Antibody Fv mutants against the Acidaminococcus DUF370 domain-containing protein

Target, the DUF370 domain-containing protein from Acidaminococcus: MYLHVGNNYVVRCDEIIGIFDIRNKRTNIYRFFLKPRLGTDQVIDLTGDFPAASCVVTRDKIILSGISSRTLRKR

Starting Fv, numbered sequentially along each chain: VH: QVQLVQSGAEVKKPGASVKVSCKASGYTSTAAEAHWVRQAPGQGLEWMGRIKIDNGDTKYAPRLQDRVTMTRDTSTSTVYMELSSLRSEDTAVYYCARLEIGRIKYYWGQGTTVTVSS VL: DVVMTQSPLSLPVTLGQPASISCKSSQSYVADEGRTSLHWFQQRPGQSPRRLIYKDELRSSGVPDRFSGSGSGTDFTLKISRVEAEDVGVYYCMQVPPSLYTFGQGTRLEIK

Predicted starting complex, target first:
């Protein structure tokens, strides 16, 4: 089973560790997990120049999506 | 590493058209956008538009949308910007810039000088 | 029809001193779903631009930590904690609304 995370990108659901809201840049997930890893090969940024809404953490990649975490979790 | 090389300088008369090319070499992907930005002598940067490499989708600055066309050729990793109905105010250096979306990296071409004079 | 206004337009700075550049948007986009981001570019004399700061506060790869970005809504700031000789150039902000990219007019930084 696959989750569509934007830009025709799909992730195997069994690879997903978590889906997090990153719109608030003051959160611990953003400040201490995501921000130090931005710009590395671990992060695939599907949002380009636009603000990201969520990150999907898999075993080997972090996917930045313009789709909210609430919406991704309903899928 | 990606390198962008633009076509050479152009001198044009008012009313003509110009087509500037921008070829990407090195490791490239289709998950990218190409932007065109121009700079008139002594002036600041003006965004002209962008084209998505994977599907050719374009967005243009409203001031230019009736005169600008952007295209791409994925087989040669080249993007093009064509500006028609040239006026003296179009004299500028034209830059291409490539955003590799997944890597959050911009690469810039060297610029192409277009001079419009009678 | 967004206008990005930078101040100052000319910024002479003593080497080693801090510098601050303001960028103000004429209009905030619809905040709840139409979020935007602000980016900062540097153009050194005779060179192509390069991006320093993306998405308000994030430093691009290879950008020294003396550069920082802050702000939200309509008011944004680029700061240089200690100006170096290599920082001479013109600095541009650019706002990315959902459908349109807009540059500020530029701030020329010089060593006095």
């Amino acid at each position: 089973m696959y989750l569509h995370v934007g830009n025709n990108y799909v992730v195997r659901c069994d690879e997903i560790i978590g889906i997090f809201d990153i719109r608030n840049k003051r959160t611990n997930i953003y400040r201490f997990f995501l921000k130090p890893r931005l710009g590395t090969d671990q992060v695939i940024d599907l949002t380009g120049d636009f603000p990201a809404a969520s990150c999907v953490v898999t075993r080997d990649k972090i996917i930045l999506s313009g789709i909210s975490s609430r919406t991704l979790r309903k899928r | 590493q990606v390198q962008l090389v633009q076509s050479g300088a152009e001198v044009k008369k008012p009313g003509a058209s110009v087509k500037v090319s921008c070829k990407a070499s090195g490791y490239t992907s289709t998950a990218a956008e190409a932007h065109w930005v121009r700079q008139a002598p002594g002036q600041g940067l003006e965004w002209m538009g962008r084209i998505k490499i994977d599907n050719g989708d374009t967005k243009y600055a409203p001031r230019l949308q009736d005169r600008v066309t952007m295209t791409r050729d994925t087989s040669t990793s080249t993007v093009y910007m064509e500006l028609s109905s040239l006026r003296s105010e179009d004299t500028a250096v034209y830059y291409c810039a490539r955003l590799e979306i997944g890597r959050i990296k911009y690469y810039w071409g060297q610029g192409t000088t277009v001079t419009v004079s009678s | 029809d967004v206008v990005m206004t930078q101040s100052p337009l000319s910024l002479p700075v003593t080497l080693g001193q801090p510098a601050s550049i303001s960028c103000k948007s004429s209009q905030s986009y619809v905040a709840d779903e139409g979020r935007t981001s602000l980016h900062w570019f540097q153009q050194r004399p005779g060179q192509s631009p390069r991006r320093l700061i993306y998405k308000d506060e994030l430093r691009s790869s290879g950008v020294p930590d003396r550069f920082s970005g802050s702000g939200s809504g309509t008011d944004f700031t680029l700061k240089i904690s200690r100006v170096e000789a290599e920082d001479v150039g013109v600095y541009y902000c650019m706002q990315v609304p959902p459908s349109l990219y807009t540059f500020g007019q530029g701030t020329r930084l010089e060593i006095k």

All structures and changes in binding described here are computed, not measured.

Mutant 1. The starting Fv, the first template, is altered by VL E57→Y, and its predicted grip loosens. The CDR-L2 glutamate only grazes target K25, Y30 and K35, and the mutant cannot be placed reliably. Losing a negative charge near two lysines is a plausible cost.

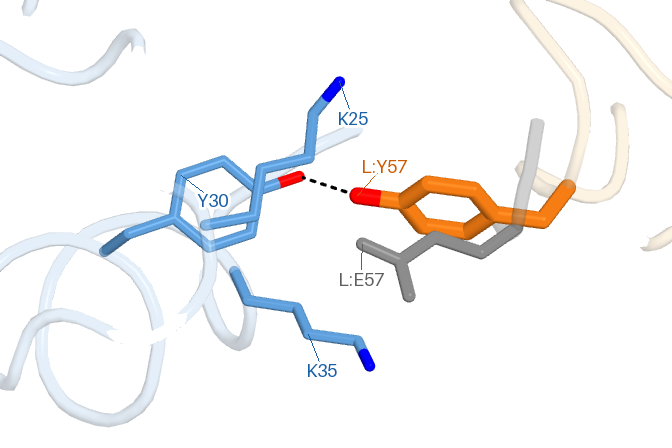
VL E57→Y beside target K25, Y30 and K35, with the old side chain gray, the new one orange and target residues blue. Dashes in these pictures mark polar contacts in a single prediction; the text goes by what most predictions agree on, which may be fewer bonds.

Mutant 2. Prediction places VH L99→E below the template. The CDR-H3 leucine rests against target G48, while the mutant's pose is uncertain. Glutamate probably suits this spot poorly because it brings a negative charge close to target D49.

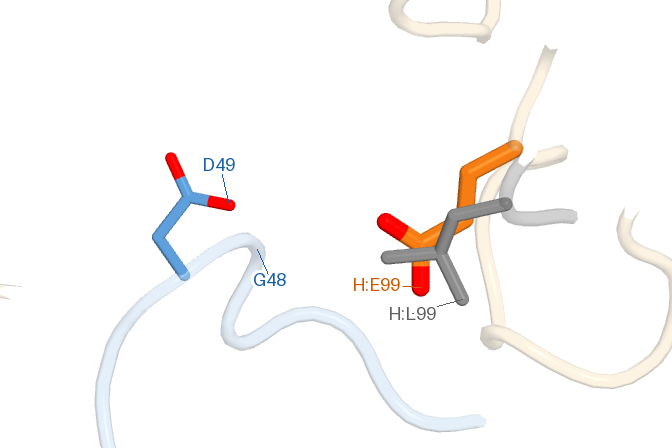
VH L99→E with target G48 and D49.

Mutant 3. With VL P97→L, predicted binding improves, and this mutant becomes the template. Both residues merely brush target F50, but the CDR-L3 neighbor VL P98 now lies against it. The benefit may be indirect, with the removal of one proline letting the loop settle differently.

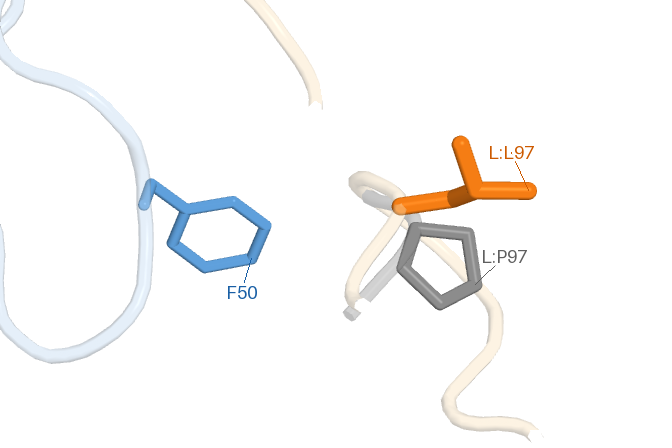
VL P97→L with target F50.

Mutant 4. The swap VL T36→I loosens the modelled grip. The CDR-L1 threonine skims target P51, whereas isoleucine makes no lasting contact, and VH I101 comes away from target G48. These small changes do not clearly explain the result.

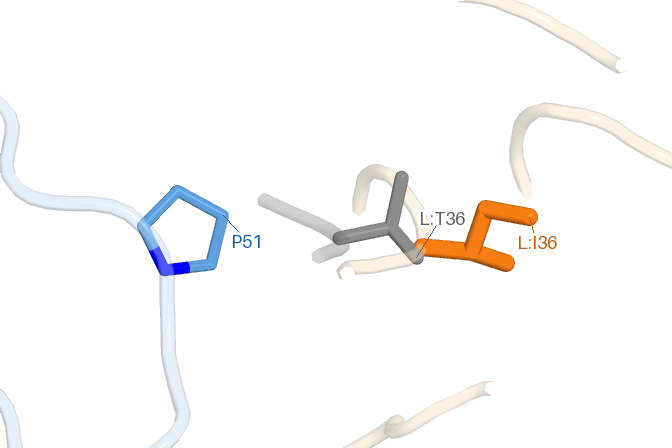
VL T36→I with target P51.

Mutant 5. VH G102→S + VL V96→Y is predicted to rank below the template. Beforehand, the glycine grazes target D45 and the valine sits against target D49 and F50. No dependable pose emerges for the mutant. Tyrosine may be too bulky for the valine's place, but the two effects cannot be separated.

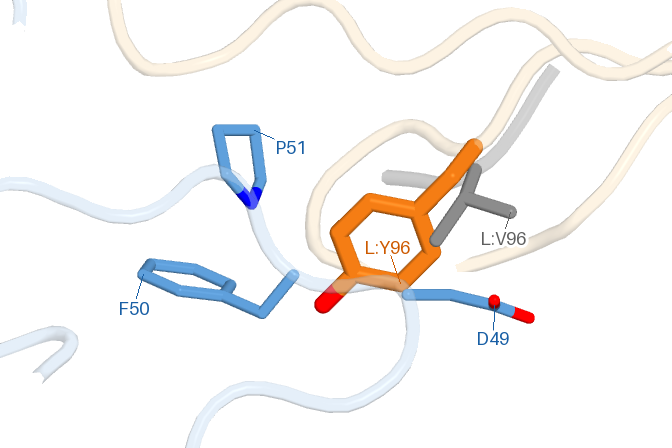
VL V96→Y with target D49, F50 and P51.

Mutant 6. With VL P98→G, predicted binding stays about the same, and the template is kept. Glycine gives up the proline's contact with target F50, and packing is also lost between VH I101 and target G48 and between VL V96 and target D49. A new hydrogen bond from VL Y101 to target D49 may compensate.

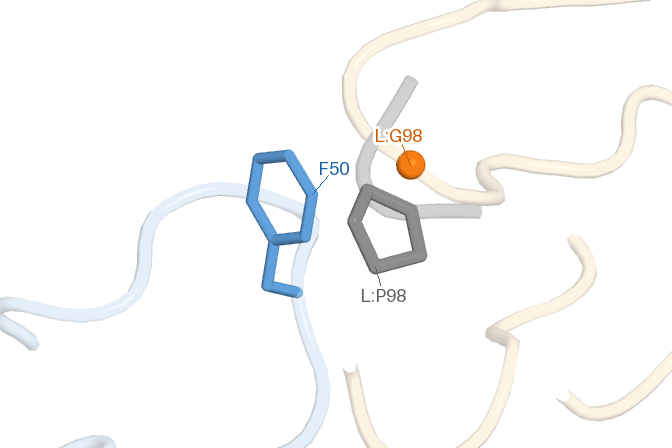
VL P98→G with target F50.

Mutant 7. The binder is altered by VH A31→F + VL A31→Y, and its predicted grip tightens; both swaps enter the template. Neither alanine makes steady contact, whereas VH F31 reaches target N7 and L46, and VL Y31 lies against target F50 and P51. In CDR-L1, VL D32 gains a salt bridge to target R23, which VL E33 and R35 also contact. VL H39 loses its hydrogen bond to the target D49 backbone, and VL P98 leaves target F50. The rings probably cover nonpolar surface beyond alanine's reach, though this pair does not reveal each one's share.

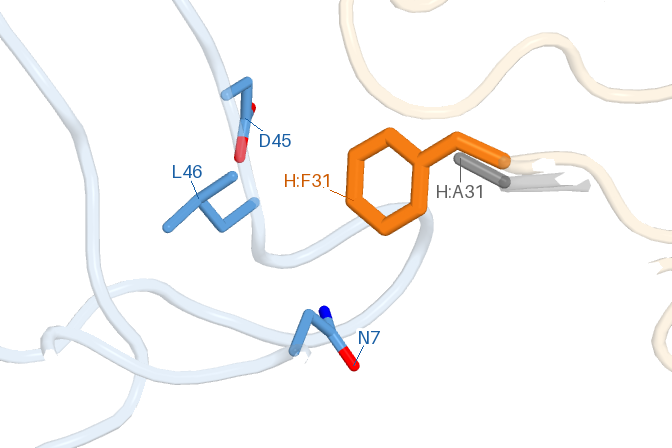
VH A31→F with target N7, D45 and L46.

Mutant 8. Prediction places VH I104→N far above the template, which it replaces. The CDR-H3 isoleucine simply presses against target D45. Asparagine keeps that contact and adds hydrogen bonds to target D45 and the target G48 backbone. VH G102 regains a backbone-to-backbone hydrogen bond with target D45, while VL R51 loses its salt bridge to target D49. An amide likely satisfies polar groups that a hydrocarbon can only cover.

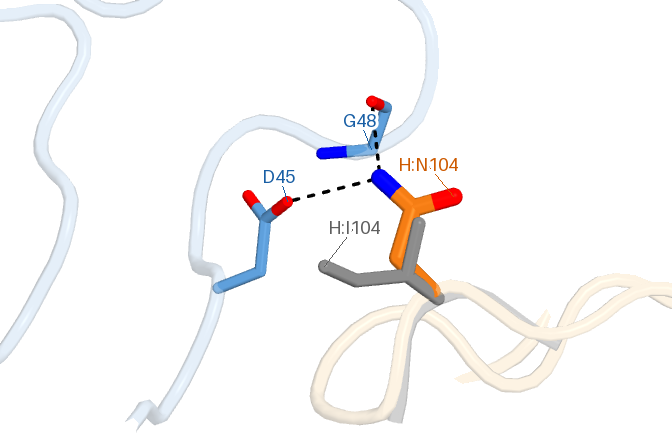
VH I104→N with target D45 and G48.

Mutant 9. With VL K55→R, predicted binding deteriorates sharply. The CDR-L2 lysine forms a salt bridge with target D45 and hydrogen bonds with target T47 and the backbone of G48 and F50. Arginine retains these, and its own backbone bonds to target K25. However, packing against target D49 disappears, as does the bond from VH N104 to target G48. The broader guanidinium group seems to fit this loop poorly despite carrying the same charge.

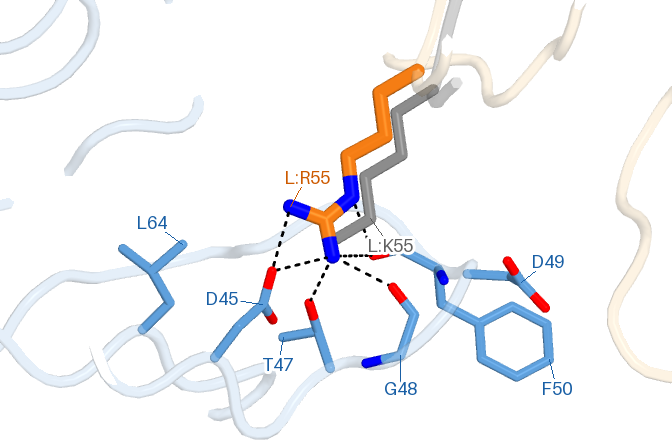
VL K55→R with target D45, T47, G48, D49, F50 and L64.

Mutant 10. The swap VL Y31→G greatly loosens the predicted grip. The ring's contacts with target F50 and P51 vanish, VL R35 loses its hydrogen bond to the target P51 backbone, and VL H39 shifts its bond from the side chain of target D49 to the backbone. The tyrosine appears both to supply packing and to steady its neighbors.

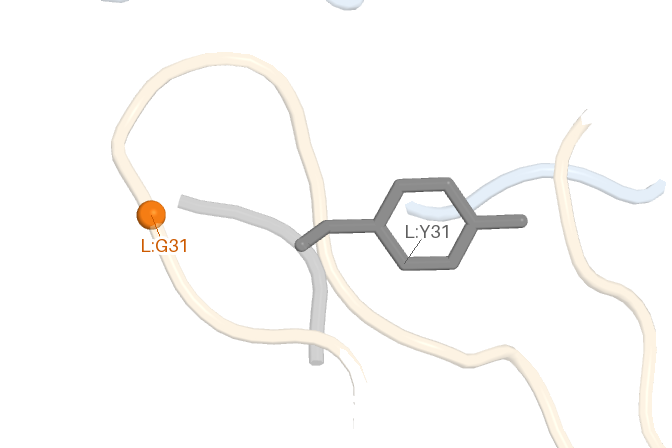
VL Y31→G, with the old binder laid onto the new pose and no target residue near enough to draw.

Mutant 11. VH G102→N is computed to fall below the template. Glycine pairs its backbone with that of target D45, whereas asparagine only skims target V43 through L46, and VH N104 loses its packing against target D45. A side chain here probably hinders the close approach of the two backbones.

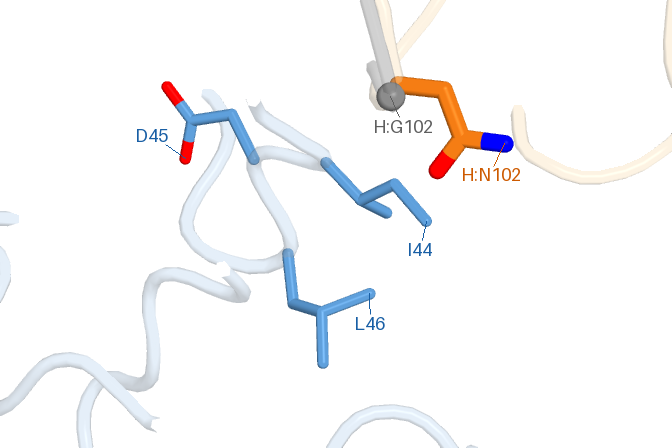
VH G102→N with target I44, D45 and L46.

Mutant 12. With VH F31→L + VL S37→R, expected binding deteriorates greatly. Leucine keeps the contact with target N7 but not L46. Arginine lies against target F50 and P51, but forfeits the serine's hydrogen bond to the target D49 backbone and puts a positive charge near target K25. The VH N104 bond to target G48 and the VL D32 salt bridge to target R23 also go. Both reduced packing and repulsion may contribute.

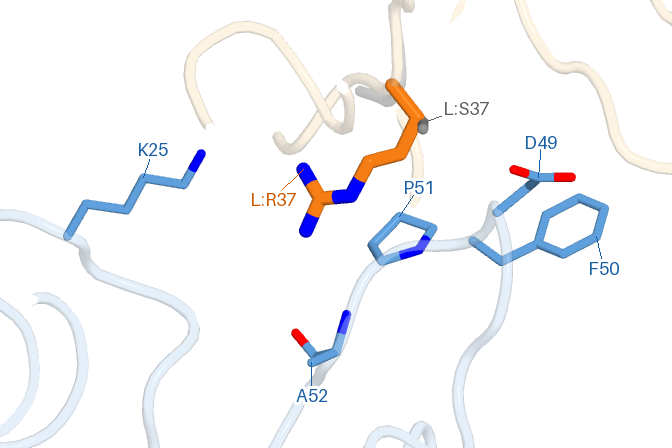
VL S37→R with target K25, D49, F50, P51 and A52.

Mutant 13. The binder is altered by VH N104→Q + VL E33→N, and its modelled grip becomes much looser. Glutamine preserves both hydrogen bonds but no longer fits against target D45. VL N33 still touches target R23, yet salt bridges are lost between VL D32 and target R23 and between VL E57 and target K35. The longer amide, the missing negative charge or both could be responsible.

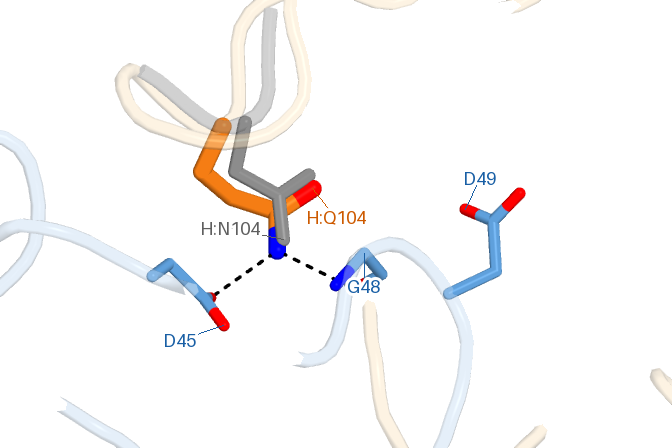
VH N104→Q with target D45, G48 and D49.

Mutant 14. Prediction places VH N104→D + VH Y106→N far below the template. In the template, the asparagine bonds to target D45 and G48, and the tyrosine bonds to and leans on target D49. The mutant has no trustworthy pose. An added carboxylate near two target aspartates is a likely liability, as is losing the ring, but neither is tested alone.

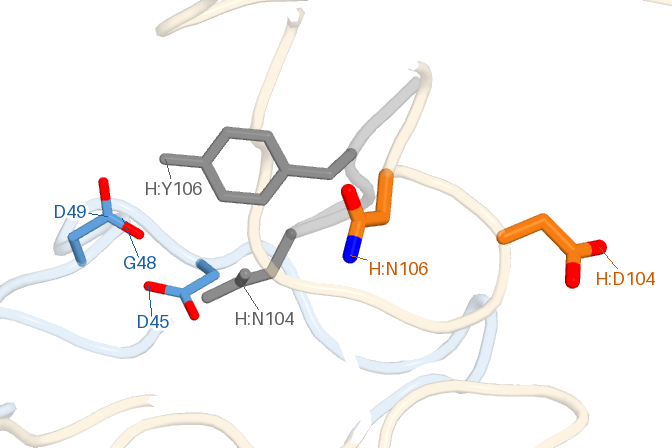
VH N104→D + VH Y106→N laid onto the template's pose, with target D45, G48 and D49.

Mutant 15. With VL V96→H, computed binding deteriorates steeply. Histidine contacts target D49 and F50 as valine does, but hydrogen bonds from VH N104 to the target G48 backbone and from VL H39 to target D49 are lost. The larger, more polar ring may disturb the surrounding network.

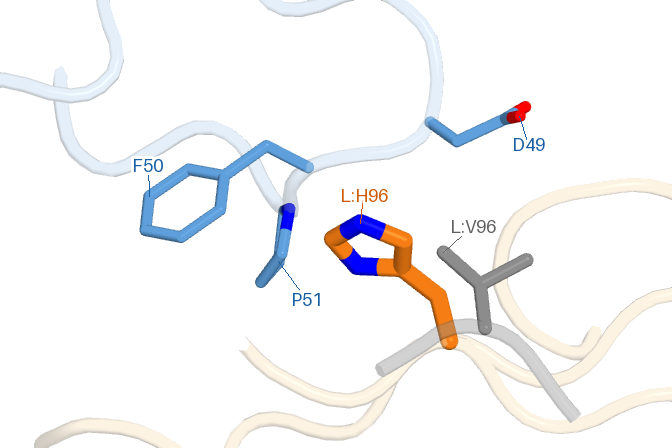
VL V96→H with target D49, F50 and P51.

Mutant 16. The swap VL Y31→T loosens the expected grip. Threonine fails to keep the contacts with target F50 and P51, and VL R35 and H39 change as they do with glycine. VL D32 loses its salt bridge to target R23, although VL E33 gains contact with target A53. The penalty is milder than with glycine, but a short side chain apparently cannot replace the ring.

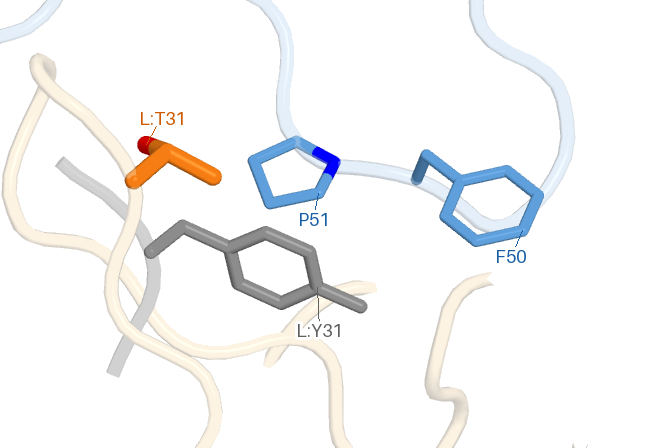
VL Y31→T with target F50 and P51.

Mutant 17. VH F31→N + VL Y31→E is predicted to rank far below the template. Asparagine trades packing against target N7 and L46 for a hydrogen bond to N7, and glutamate leaves target F50 and P51. Among other shifts, VL D32 and E33 release target R23, and VH N104 loses its bond to target G48, which VH I101 now touches. The new contacts seem a poor exchange for two aromatic surfaces.

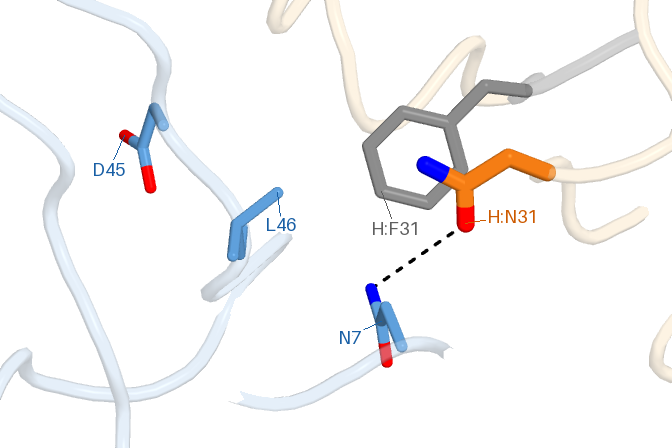
VH F31→N with target N7, D45 and L46.

Mutant 18. With VL L58→I, predicted binding is essentially unchanged, and the template is kept. Leucine contacts target K35 and L38, isoleucine only L38, and VL E57 loses a salt bridge to target K25. This part of the interface appears to tolerate a modest change in shape.

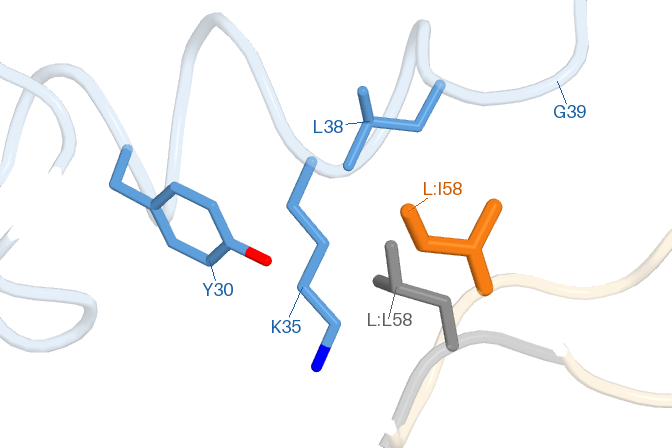
VL L58→I with target Y30, K35, L38 and G39.

The best design overall is mutant 8, which carries VH A31→F + VH I104→N + VL A31→Y + VL P97→L. Its interface is modelled with confidence, and it is predicted to bind far better than the starting Fv.

Final Fv: VH: QVQLVQSGAEVKKPGASVKVSCKASGYTSTFAEAHWVRQAPGQGLEWMGRIKIDNGDTKYAPRLQDRVTMTRDTSTSTVYMELSSLRSEDTAVYYCARLEIGRNKYYWGQGTTVTVSS VL: DVVMTQSPLSLPVTLGQPASISCKSSQSYVYDEGRTSLHWFQQRPGQSPRRLIYKDELRSSGVPDRFSGSGSGTDFTLKISRVEAEDVGVYYCMQVLPSLYTFGQGTRLEIK

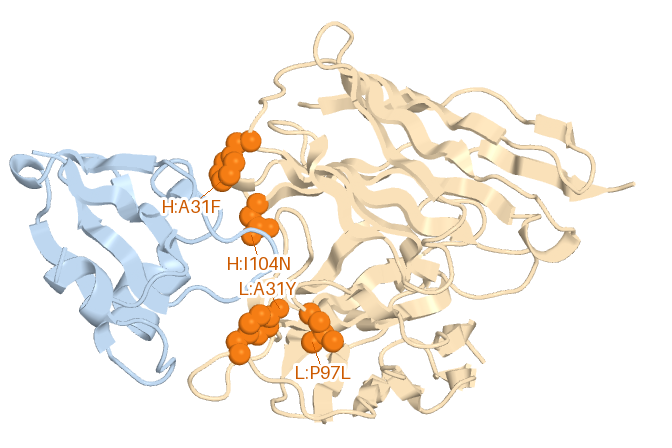
The whole final complex, with the target pale blue, the binder pale orange and side chains that differ from the start as orange spheres.

The predictions favor a binder that surrounds target D45 through P51 with closely fitted polar groups. Asparagine at VH 104 and lysine at VL 55 engage target D45 and the adjoining backbone, while glycine at VH 102 permits backbone pairing. Target D49 takes hydrogen bonds from VH Y106 and from VL S37, H39 and Y101, with the aliphatic VH L99 and VL V96 packed nearby.

Around this center, they favor aromatic rings at VL 31, against target F50 and P51, and probably at VH 31, against target N7 and L46, although the latter is only changed in pairs. Acidic VL D32 and E57 complement target R23, K25 and K35. Leucine is preferred to proline at VL 97, while VL 98 tolerates glycine and VL 58 isoleucine.

The predictions disfavor new acidic groups near target D45 and D49, extra bulk at VH 102 or VL 96, and loss of the VL 31 ring. Paired swaps also caution against arginine at VL 37 and glutamine at VH 104. At the center of this site, even exchanging lysine for arginine carries a large predicted cost, so side chains should match in shape as well as charge.